Student: An aspartate in a loop of our target, an LSM domain-containing protein from Microbacterium, meets three residues of the starting antibody Fv.

Target: MGAFRKVLLLRTVIVNLTDGSSISGVLYRDPGNLIVLKNATYFEPGAEPAPLDGDTVIDRAQVLFVQAP

Starting design: VH: QVQLVQSGAEVKKPGSSVKVSCKASGGLLSGGNLSWVRQAPGQGLEWMGWIIPAYDVTNYAQKFQGRVIITADESSNTAYMELNSLKSEDTAVYYCAKLPRVVDILSRSSKRRESDIWGQGTMVTVSS VL: DIVLTQTPLSLPVSLGDQASISCRSSQSIVTLFGIEYLHWYLQKPGQSPKLLIYKASNRYSGVPDRFSGSGSGTDFTLKISRVEAEDLGVYFCSQNDPRNVYTFGAGTKLELK

A model of the two together, with the target as the first chain:
Amino acid sequence: MGAFRKVLLLRTVIVNLTDGSSISGVLYRDPGNLIVLKNATYFEPGAEPAPLDGDTVIDRAQVLFVQAP
Amino acid sequence: QVQLVQSGAEVKKPGSSVKVSCKASGGLLSGGNLSWVRQAPGQGLEWMGWIIPAYDVTNYAQKFQGRVIITADESSNTAYMELNSLKSEDTAVYYCAKLPRVVDILSRSSKRRESDIWGQGTMVTVSS
Amino acid sequence: DIVLTQTPLSLPVSLGDQASISCRSSQSIVTLFGIEYLHWYLQKPGQSPKLLIYKASNRYSGVPDRFSGSGSGTDFTLKISRVEAEDLGVYFCSQNDPRNVYTFGAGTKLELK
Repeated sequence: MGAFRKVLLLRTVIVNLTDGSSISGVLYRDPGNLIVLKNATYFEPGAEPAPLDGDTVIDRAQVLFVQAP
Repeated sequence: QVQLVQSGAEVKKPGSSVKVSCKASGGLLSGGNLSWVRQAPGQGLEWMGWIIPAYDVTNYAQKFQGRVIITADESSNTAYMELNSLKSEDTAVYYCAKLPRVVDILSRSSKRRESDIWGQGTMVTVSS
Repeated sequence: DIVLTQTPLSLPVSLGDQASISCRSSQSIVTLFGIEYLHWYLQKPGQSPKLLIYKASNRYSGVPDRFSGSGSGTDFTLKISRVEAEDLGVYFCSQNDPRNVYTFGAGTKLELK
């Protein structure tokens, strides 16, 4: 995910997780093993989309792939 | 509300293949990931892999890499596990299941329910 | 792969006894955000496993409060305060990592003396 992360900074992205859920938000930082989103929304199958307060920090180990709509 | 209903028991010869089906009812298969787990008679549980049907993405346990193929058909709301080159030690009950998930994020919480949904199991017997 | 070692493998009890089952992981299973995805299941004869405890100490929906989970790092314990007949069967611990790779302990058979 190295060089593509720099291209995606400050864009709205969808981060797809290994459990099949996803998080959309503005890619604010990606320090080391982390991805930081602002204005994030969590999408879990079978549930209403859930806005996430503040910054959302994601363990990169859980990331399946990232999309830029 | 989702139930997982599996295909019936099978008797197979060594060297052959088996394909077990797992149909979701009362809900959609494509919500999240789906695992396959087996249990040899009198033995413990062994995770084989998962599929995320919405993206057709799989992850296989190292032990089964190269022998297992997990697929899903969203139009029939059914997942499949195919195990090739069968040996007698592959005799087991095979389960499809929605297991507890890691969601490793730091944020103000969303409400999230843990998954514990298992198919009824499919006995596969490998004998000459 | 992370190996889970359960002890004992067989636990004979009388109804009403307290029971205690240990699960030890080959390495720490604490995630980046301090969560341990260590789960306990009960499997009765002829049935699929049923979840009892998730994330070390949380009881799953419908599980009686006589079941409790504890532990951290590498050492985890399931306790049953007063064993009832419906509690008999095989108990498994399980863990999964951020890639949702699962492993299971070998099981502990809870049976009558």

How should I read the comparisons?

Tutor: Every structure and outcome here is a computational prediction, not a measurement. That aspartate is D19. Antibody residues carry HC or LC for heavy or light chain, and unmarked residues are the target's. Numbering is sequential along each chain.

Student: What about R to D at HC position 112 with L to I at LC position 32?

Tutor: The arginine lies against E44, the leucine against D59. This variant ranks far worse than the start and has no reliable pose. A carboxylate near E44 may be repelled, though neither replacement is tested alone.

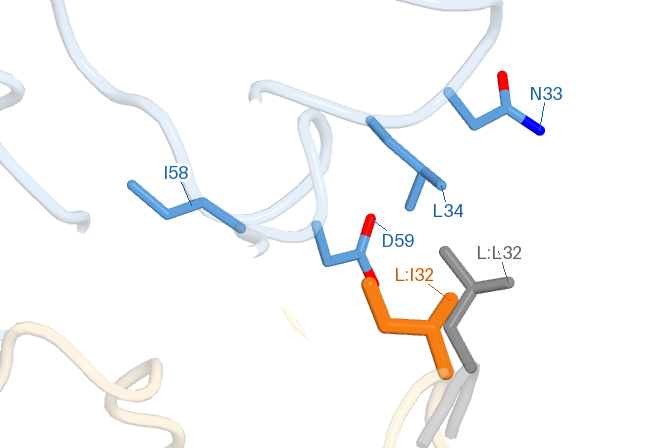
L to I at LC position 32, overlaid on the earlier pose near L34 and D59, with the old side chain gray, the new orange and the target blue. Dashes in these pictures mark polar contacts in a single prediction; the discussion ignores those that don't recur across predictions.

Student: And Y to F at HC position 55, V to I at HC 57, and L to F at LC 32?

Tutor: The tyrosine hydrogen-bonds to N16 and touches F65, the valine meets L64, and the leucine D59. The rank is about the same, so the start stays. HC I57 adds F65 and LC F32 adds L34, perhaps offsetting the lost hydrogen bond.

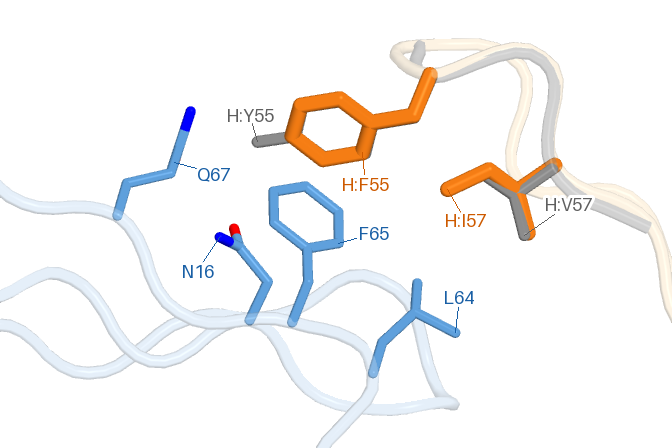
Y to F at HC position 55 and V to I at HC 57, near N16, L64 and F65.

Student: R to M at LC position 99, with N to K at LC 100?

Tutor: The arginine grazes T18 and A61, while the asparagine hydrogen-bonds to T18. The pair ranks far worse and cannot be placed reliably. Lysine may be too long to keep that bond.

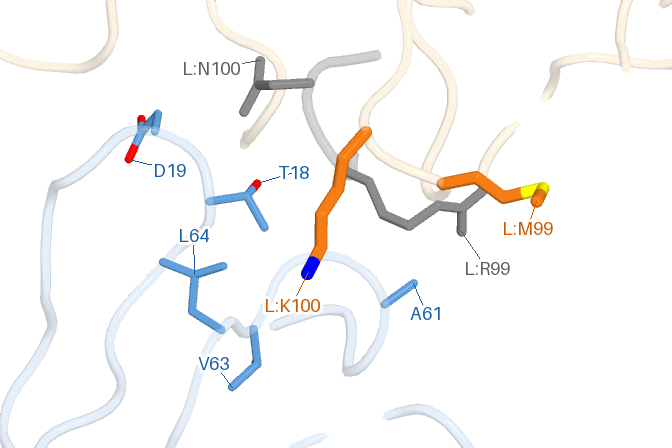
R to M at LC position 99 and N to K at LC 100, near T18 and A61.

Student: How about N to H at HC position 33, R to G at HC 101, and S to D at HC 107?

Tutor: The asparagine bonds to the backbone of T18 and D19, the arginine forms salt bridges with D19 and E44, and the serine touches L52. This ranks far worse, with no dependable pose. Removing a positive charge and adding a negative one probably suits this acidic surface poorly.

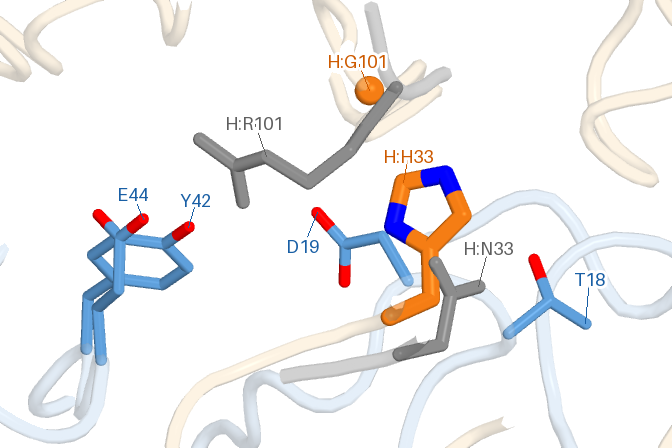
R to G at HC position 101 and N to H at HC 33, near T18, D19 and E44.

Student: D to W at HC position 104, L to R at HC 106, and F to P at LC 33?

Tutor: The aspartate's backbone bonds to D59 and Q62, and the leucine's to V57. The phenylalanine covers L34 and V57 through D59. The variant ranks worse. The pose shifts, with HC W104 lodging among L17, I23 and Y42, while HC R106 and LC P33 contribute little contact. The new packing apparently cannot repay the lost backbone pairing and aromatic cover.

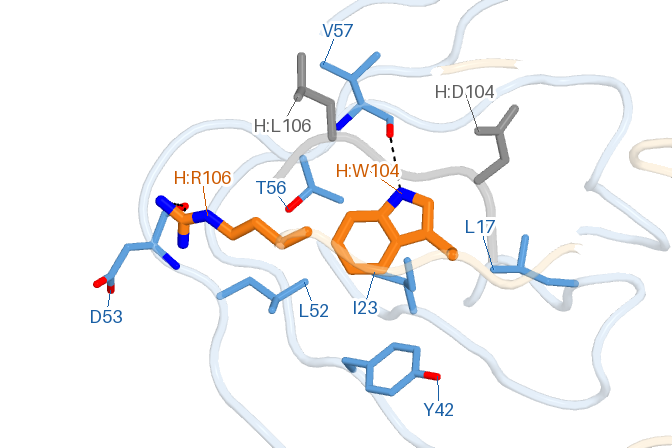
D to W at HC position 104 and L to R at HC 106, near I23, Y42 and L52.

Student: What does R to L at HC position 108 do alone?

Tutor: The arginine rests against D53. Leucine ranks better, making this the running best. It reaches Y42 and L52, and this nonpolar packing seems to outweigh losses elsewhere, including the HC L106 backbone bond to V57.

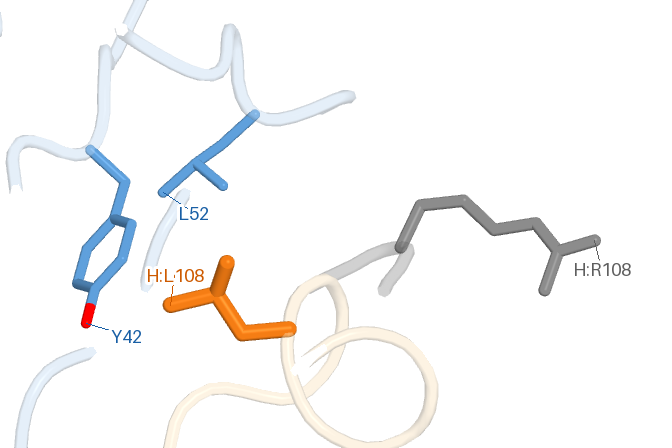
R to L at HC position 108 near Y42 and L52, with the old binder overlaid on the new pose.

Student: V to L at HC position 103, S to F at HC 110, and F to Y at LC 33?

Tutor: The valine touches D19, the serine nothing consistently, and the phenylalanine V57. Together they rank better, and all are carried forward. HC L103 meets Y42, HC F110 covers Y42, A50 and L52, and LC Y33 hydrogen-bonds to the V57 backbone. HC L108 loses its contacts, so the new ring plausibly takes over that hydrophobic patch.

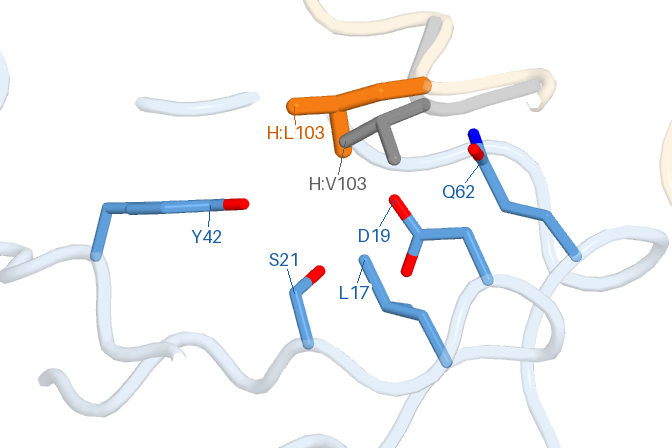
V to L at HC position 103, near D19 and Y42.

Student: Then L to F at HC position 103, R to V at HC 112, and P to V at LC 98?

Tutor: The leucine touches Y42, and the arginine now pairs with D19 and hydrogen-bonds to Y42. The proline meets T18, A61 and Q62. The result ranks far worse. HC F103 gains packing and LC V98 keeps the proline's contacts, but HC V112 merely leans on Y42. The lost salt bridge is a likely cause, though it isn't isolated.

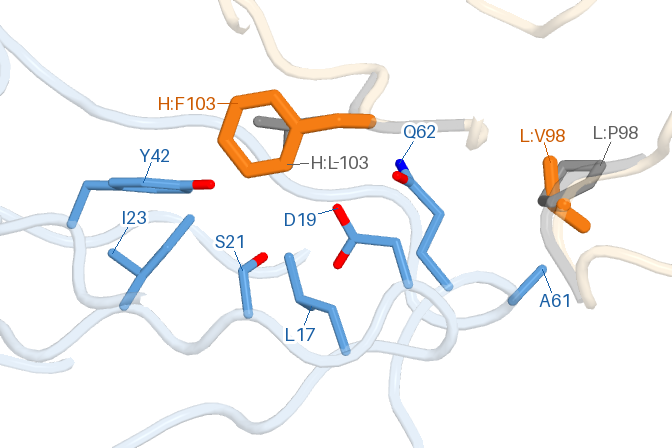
L to F at HC position 103 and P to V at LC 98, near D19, Y42 and Q62.

Student: V to Q at HC position 57, with R to E at LC 99?

Tutor: The valine only brushes L64, and the arginine T18 and A61. The ranking hardly moves, and neither is kept. HC Q57 settles against L64, while LC E99 stays peripheral, which may be why the charge reversal is tolerated.

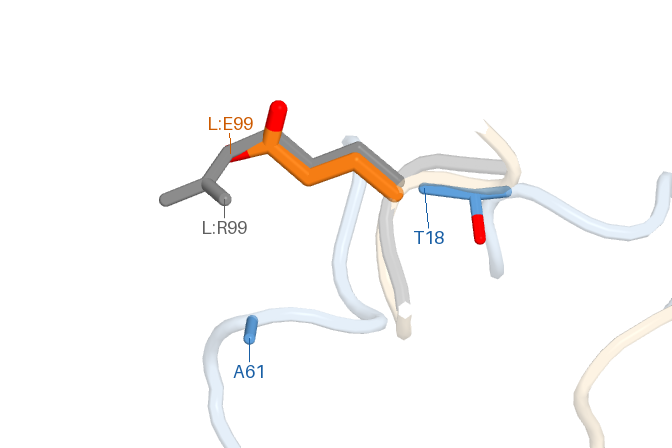
R to E at LC position 99, near T18 and A61.

Student: What of Y to H at HC position 55 and L to P at HC 108?

Tutor: The tyrosine bonds to N16 and the S21 backbone, and touches G20, L64 and F65. The leucine has no lasting contact. This ranks better and becomes the running best. HC H55 keeps N16 and F65, HC P108 meets D53, and HC S107 gains hydrogen bonds to D53. Proline restricts the backbone and may steady the loop there.

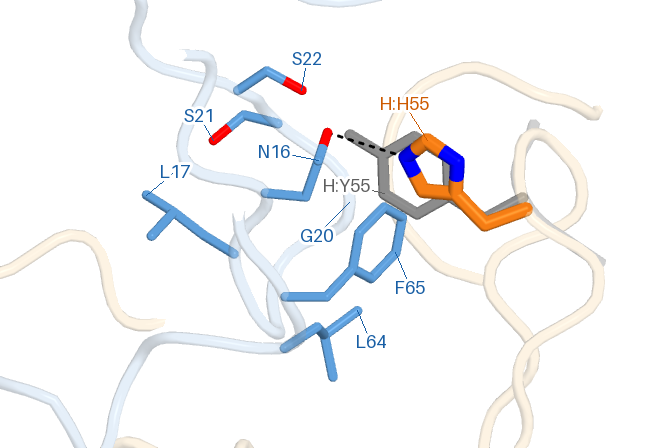
Y to H at HC position 55, near N16, S21 and F65.

Student: And L to V at HC position 103 by itself?

Tutor: The leucine sits against Y42. Going back to valine ranks worse, so leucine stays. HC V103 touches D19 instead, and hydrogen bonds to E44 and D53 disappear elsewhere. Leucine's extra reach toward the aromatic ring probably matters.

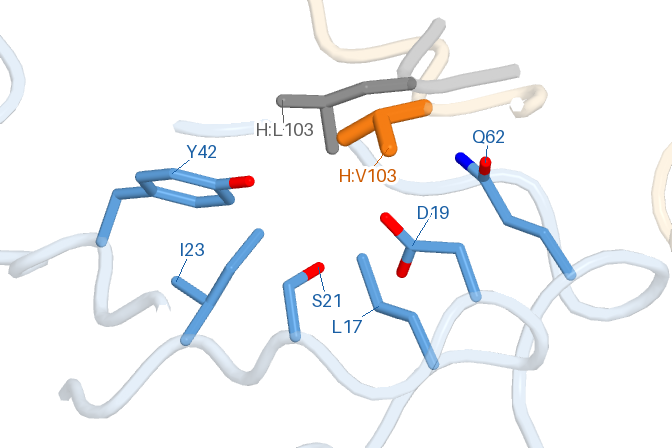
L to V at HC position 103, near D19 and Y42.

Student: S to G at HC position 30, V to L at HC 57, and S to T at HC 107?

Tutor: HC S30 skims P45, the valine touches L64, and HC S107 meets L52 and bonds to D53. The combination ranks worse. HC G30 remains marginal, HC L57 moves to F65, and both HC T107 and HC S109 lack the former D53 bonds. Threonine's extra methyl may disturb that polar network.

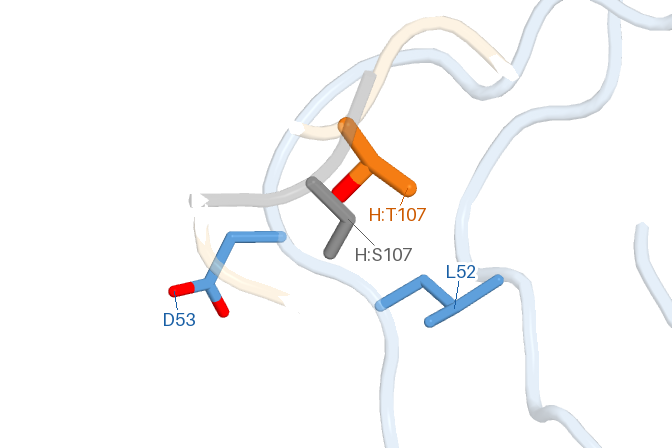
S to T at HC position 107, near L52 and D53.

Student: I to S at HC position 52, plus D to N at HC 104?

Tutor: The isoleucine contacts T18, G20 and L64, and the aspartate's backbone bonds to Q62. This ranks about level and isn't adopted. HC N104 keeps the backbone bond. HC S52 loses most of the packing, but new contacts elsewhere with P45 and G20 may compensate.

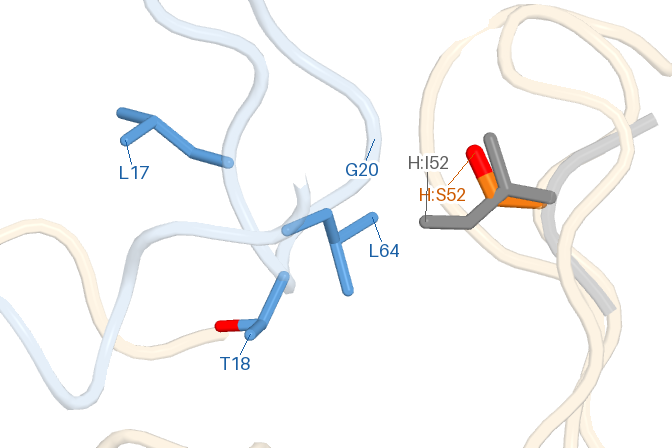
I to S at HC position 52, near T18, G20 and L64.

Student: H to Y at HC position 55, V to A at HC 102, and S to G at HC 109?

Tutor: The histidine meets N16 and F65, the valine grazes D19 and Q62, and the serine hydrogen-bonds to D53. These rank worse. HC Y55 retains the histidine's partners and HC A102 stays marginal, but HC G109 loses D53, as do neighbouring loop residues. A more flexible loop missing a hydroxyl could explain it.

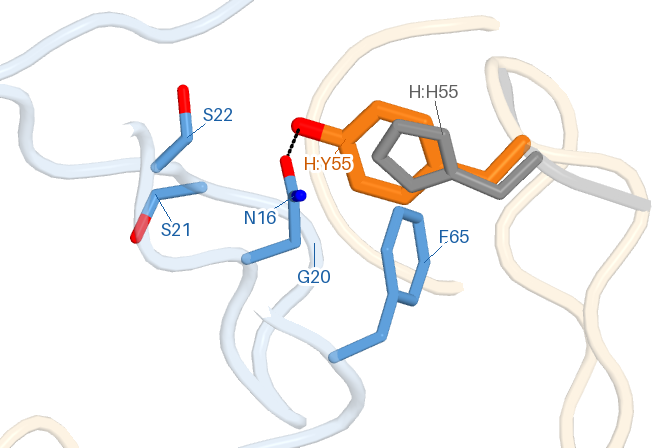
H to Y at HC position 55, near N16, G20 and F65.

Student: L to Q at HC position 28?

Tutor: The leucine only skims P45 and G46. The rank is essentially unchanged, and the running best stands. Glutamine makes no stable contact, suggesting this position contributes little.

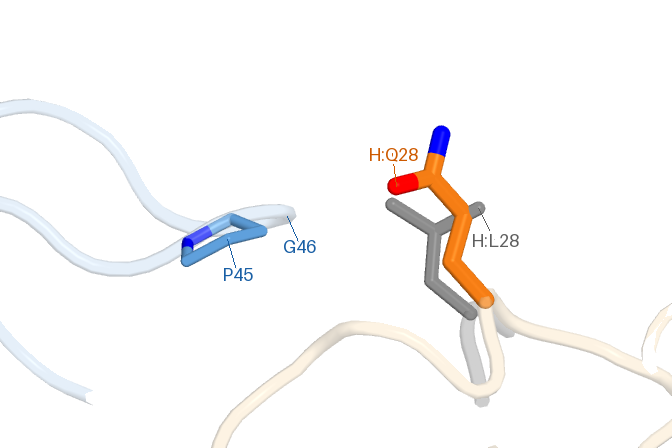
L to Q at HC position 28, near P45 and G46.

Student: P to K at HC position 108, I to L at LC 29, and P to L at LC 98?

Tutor: HC P108 touches D53, the isoleucine has no regular partner, and LC P98 meets T18, A61 and Q62. The variant ranks about the same and isn't kept. HC K108 bonds to D53 through its backbone, LC L29 stays clear, and LC L98 adds D59 to the old contacts. Neither proline appears indispensable.

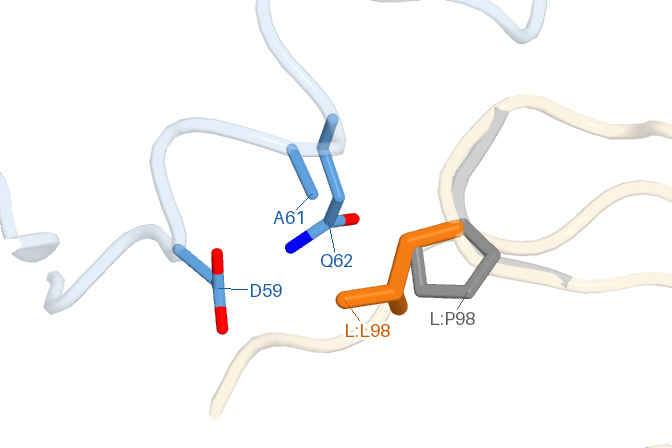
P to L at LC position 98, near D59, A61 and Q62.

Student: Which design comes out best overall?

Tutor: The one carrying HC H55, L103, P108 and F110, together with LC Y33. It ranks far better than the start, with a confidently predicted interface.

Final design: VH: QVQLVQSGAEVKKPGSSVKVSCKASGGLLSGGNLSWVRQAPGQGLEWMGWIIPAHDVTNYAQKFQGRVIITADESSNTAYMELNSLKSEDTAVYYCAKLPRVLDILSPSFKRRESDIWGQGTMVTVSS VL: DIVLTQTPLSLPVSLGDQASISCRSSQSIVTLYGIEYLHWYLQKPGQSPKLLIYKASNRYSGVPDRFSGSGSGTDFTLKISRVEAEDLGVYFCSQNDPRNVYTFGAGTKLELK

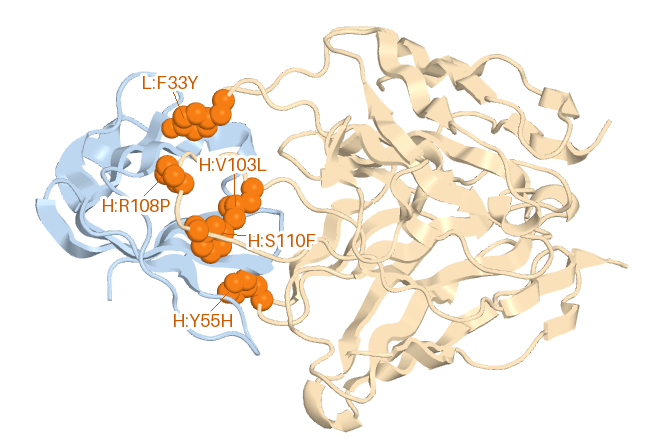
The whole final complex, with the target pale blue, the binder pale orange and side chains that differ from the start as orange spheres.

Student: So what does this target want from a binder?

Tutor: The predictions favor nonpolar cover around Y42 and L52, from leucine at HC 103 and an aromatic ring at HC 110. Of those two, only the leucine is tested alone.

They also favor polar partners for the acidic residues: arginines at HC 101 and 112 for E44 and D19, and small hydroxyl-bearing serines at HC 107 and 109 for D53. Hydrogen bonds from HC N33 and LC N100 to T18, HC H55 to N16, and LC Y33 to the V57 backbone round out the modelled interface.

They disfavor variants that remove those arginines, disturb the serines, enlarge the asparagines or add bulk at HC 104, although each warning comes from grouped replacements. Extra packing alone doesn't ensure stronger predicted binding when polar contacts are lost.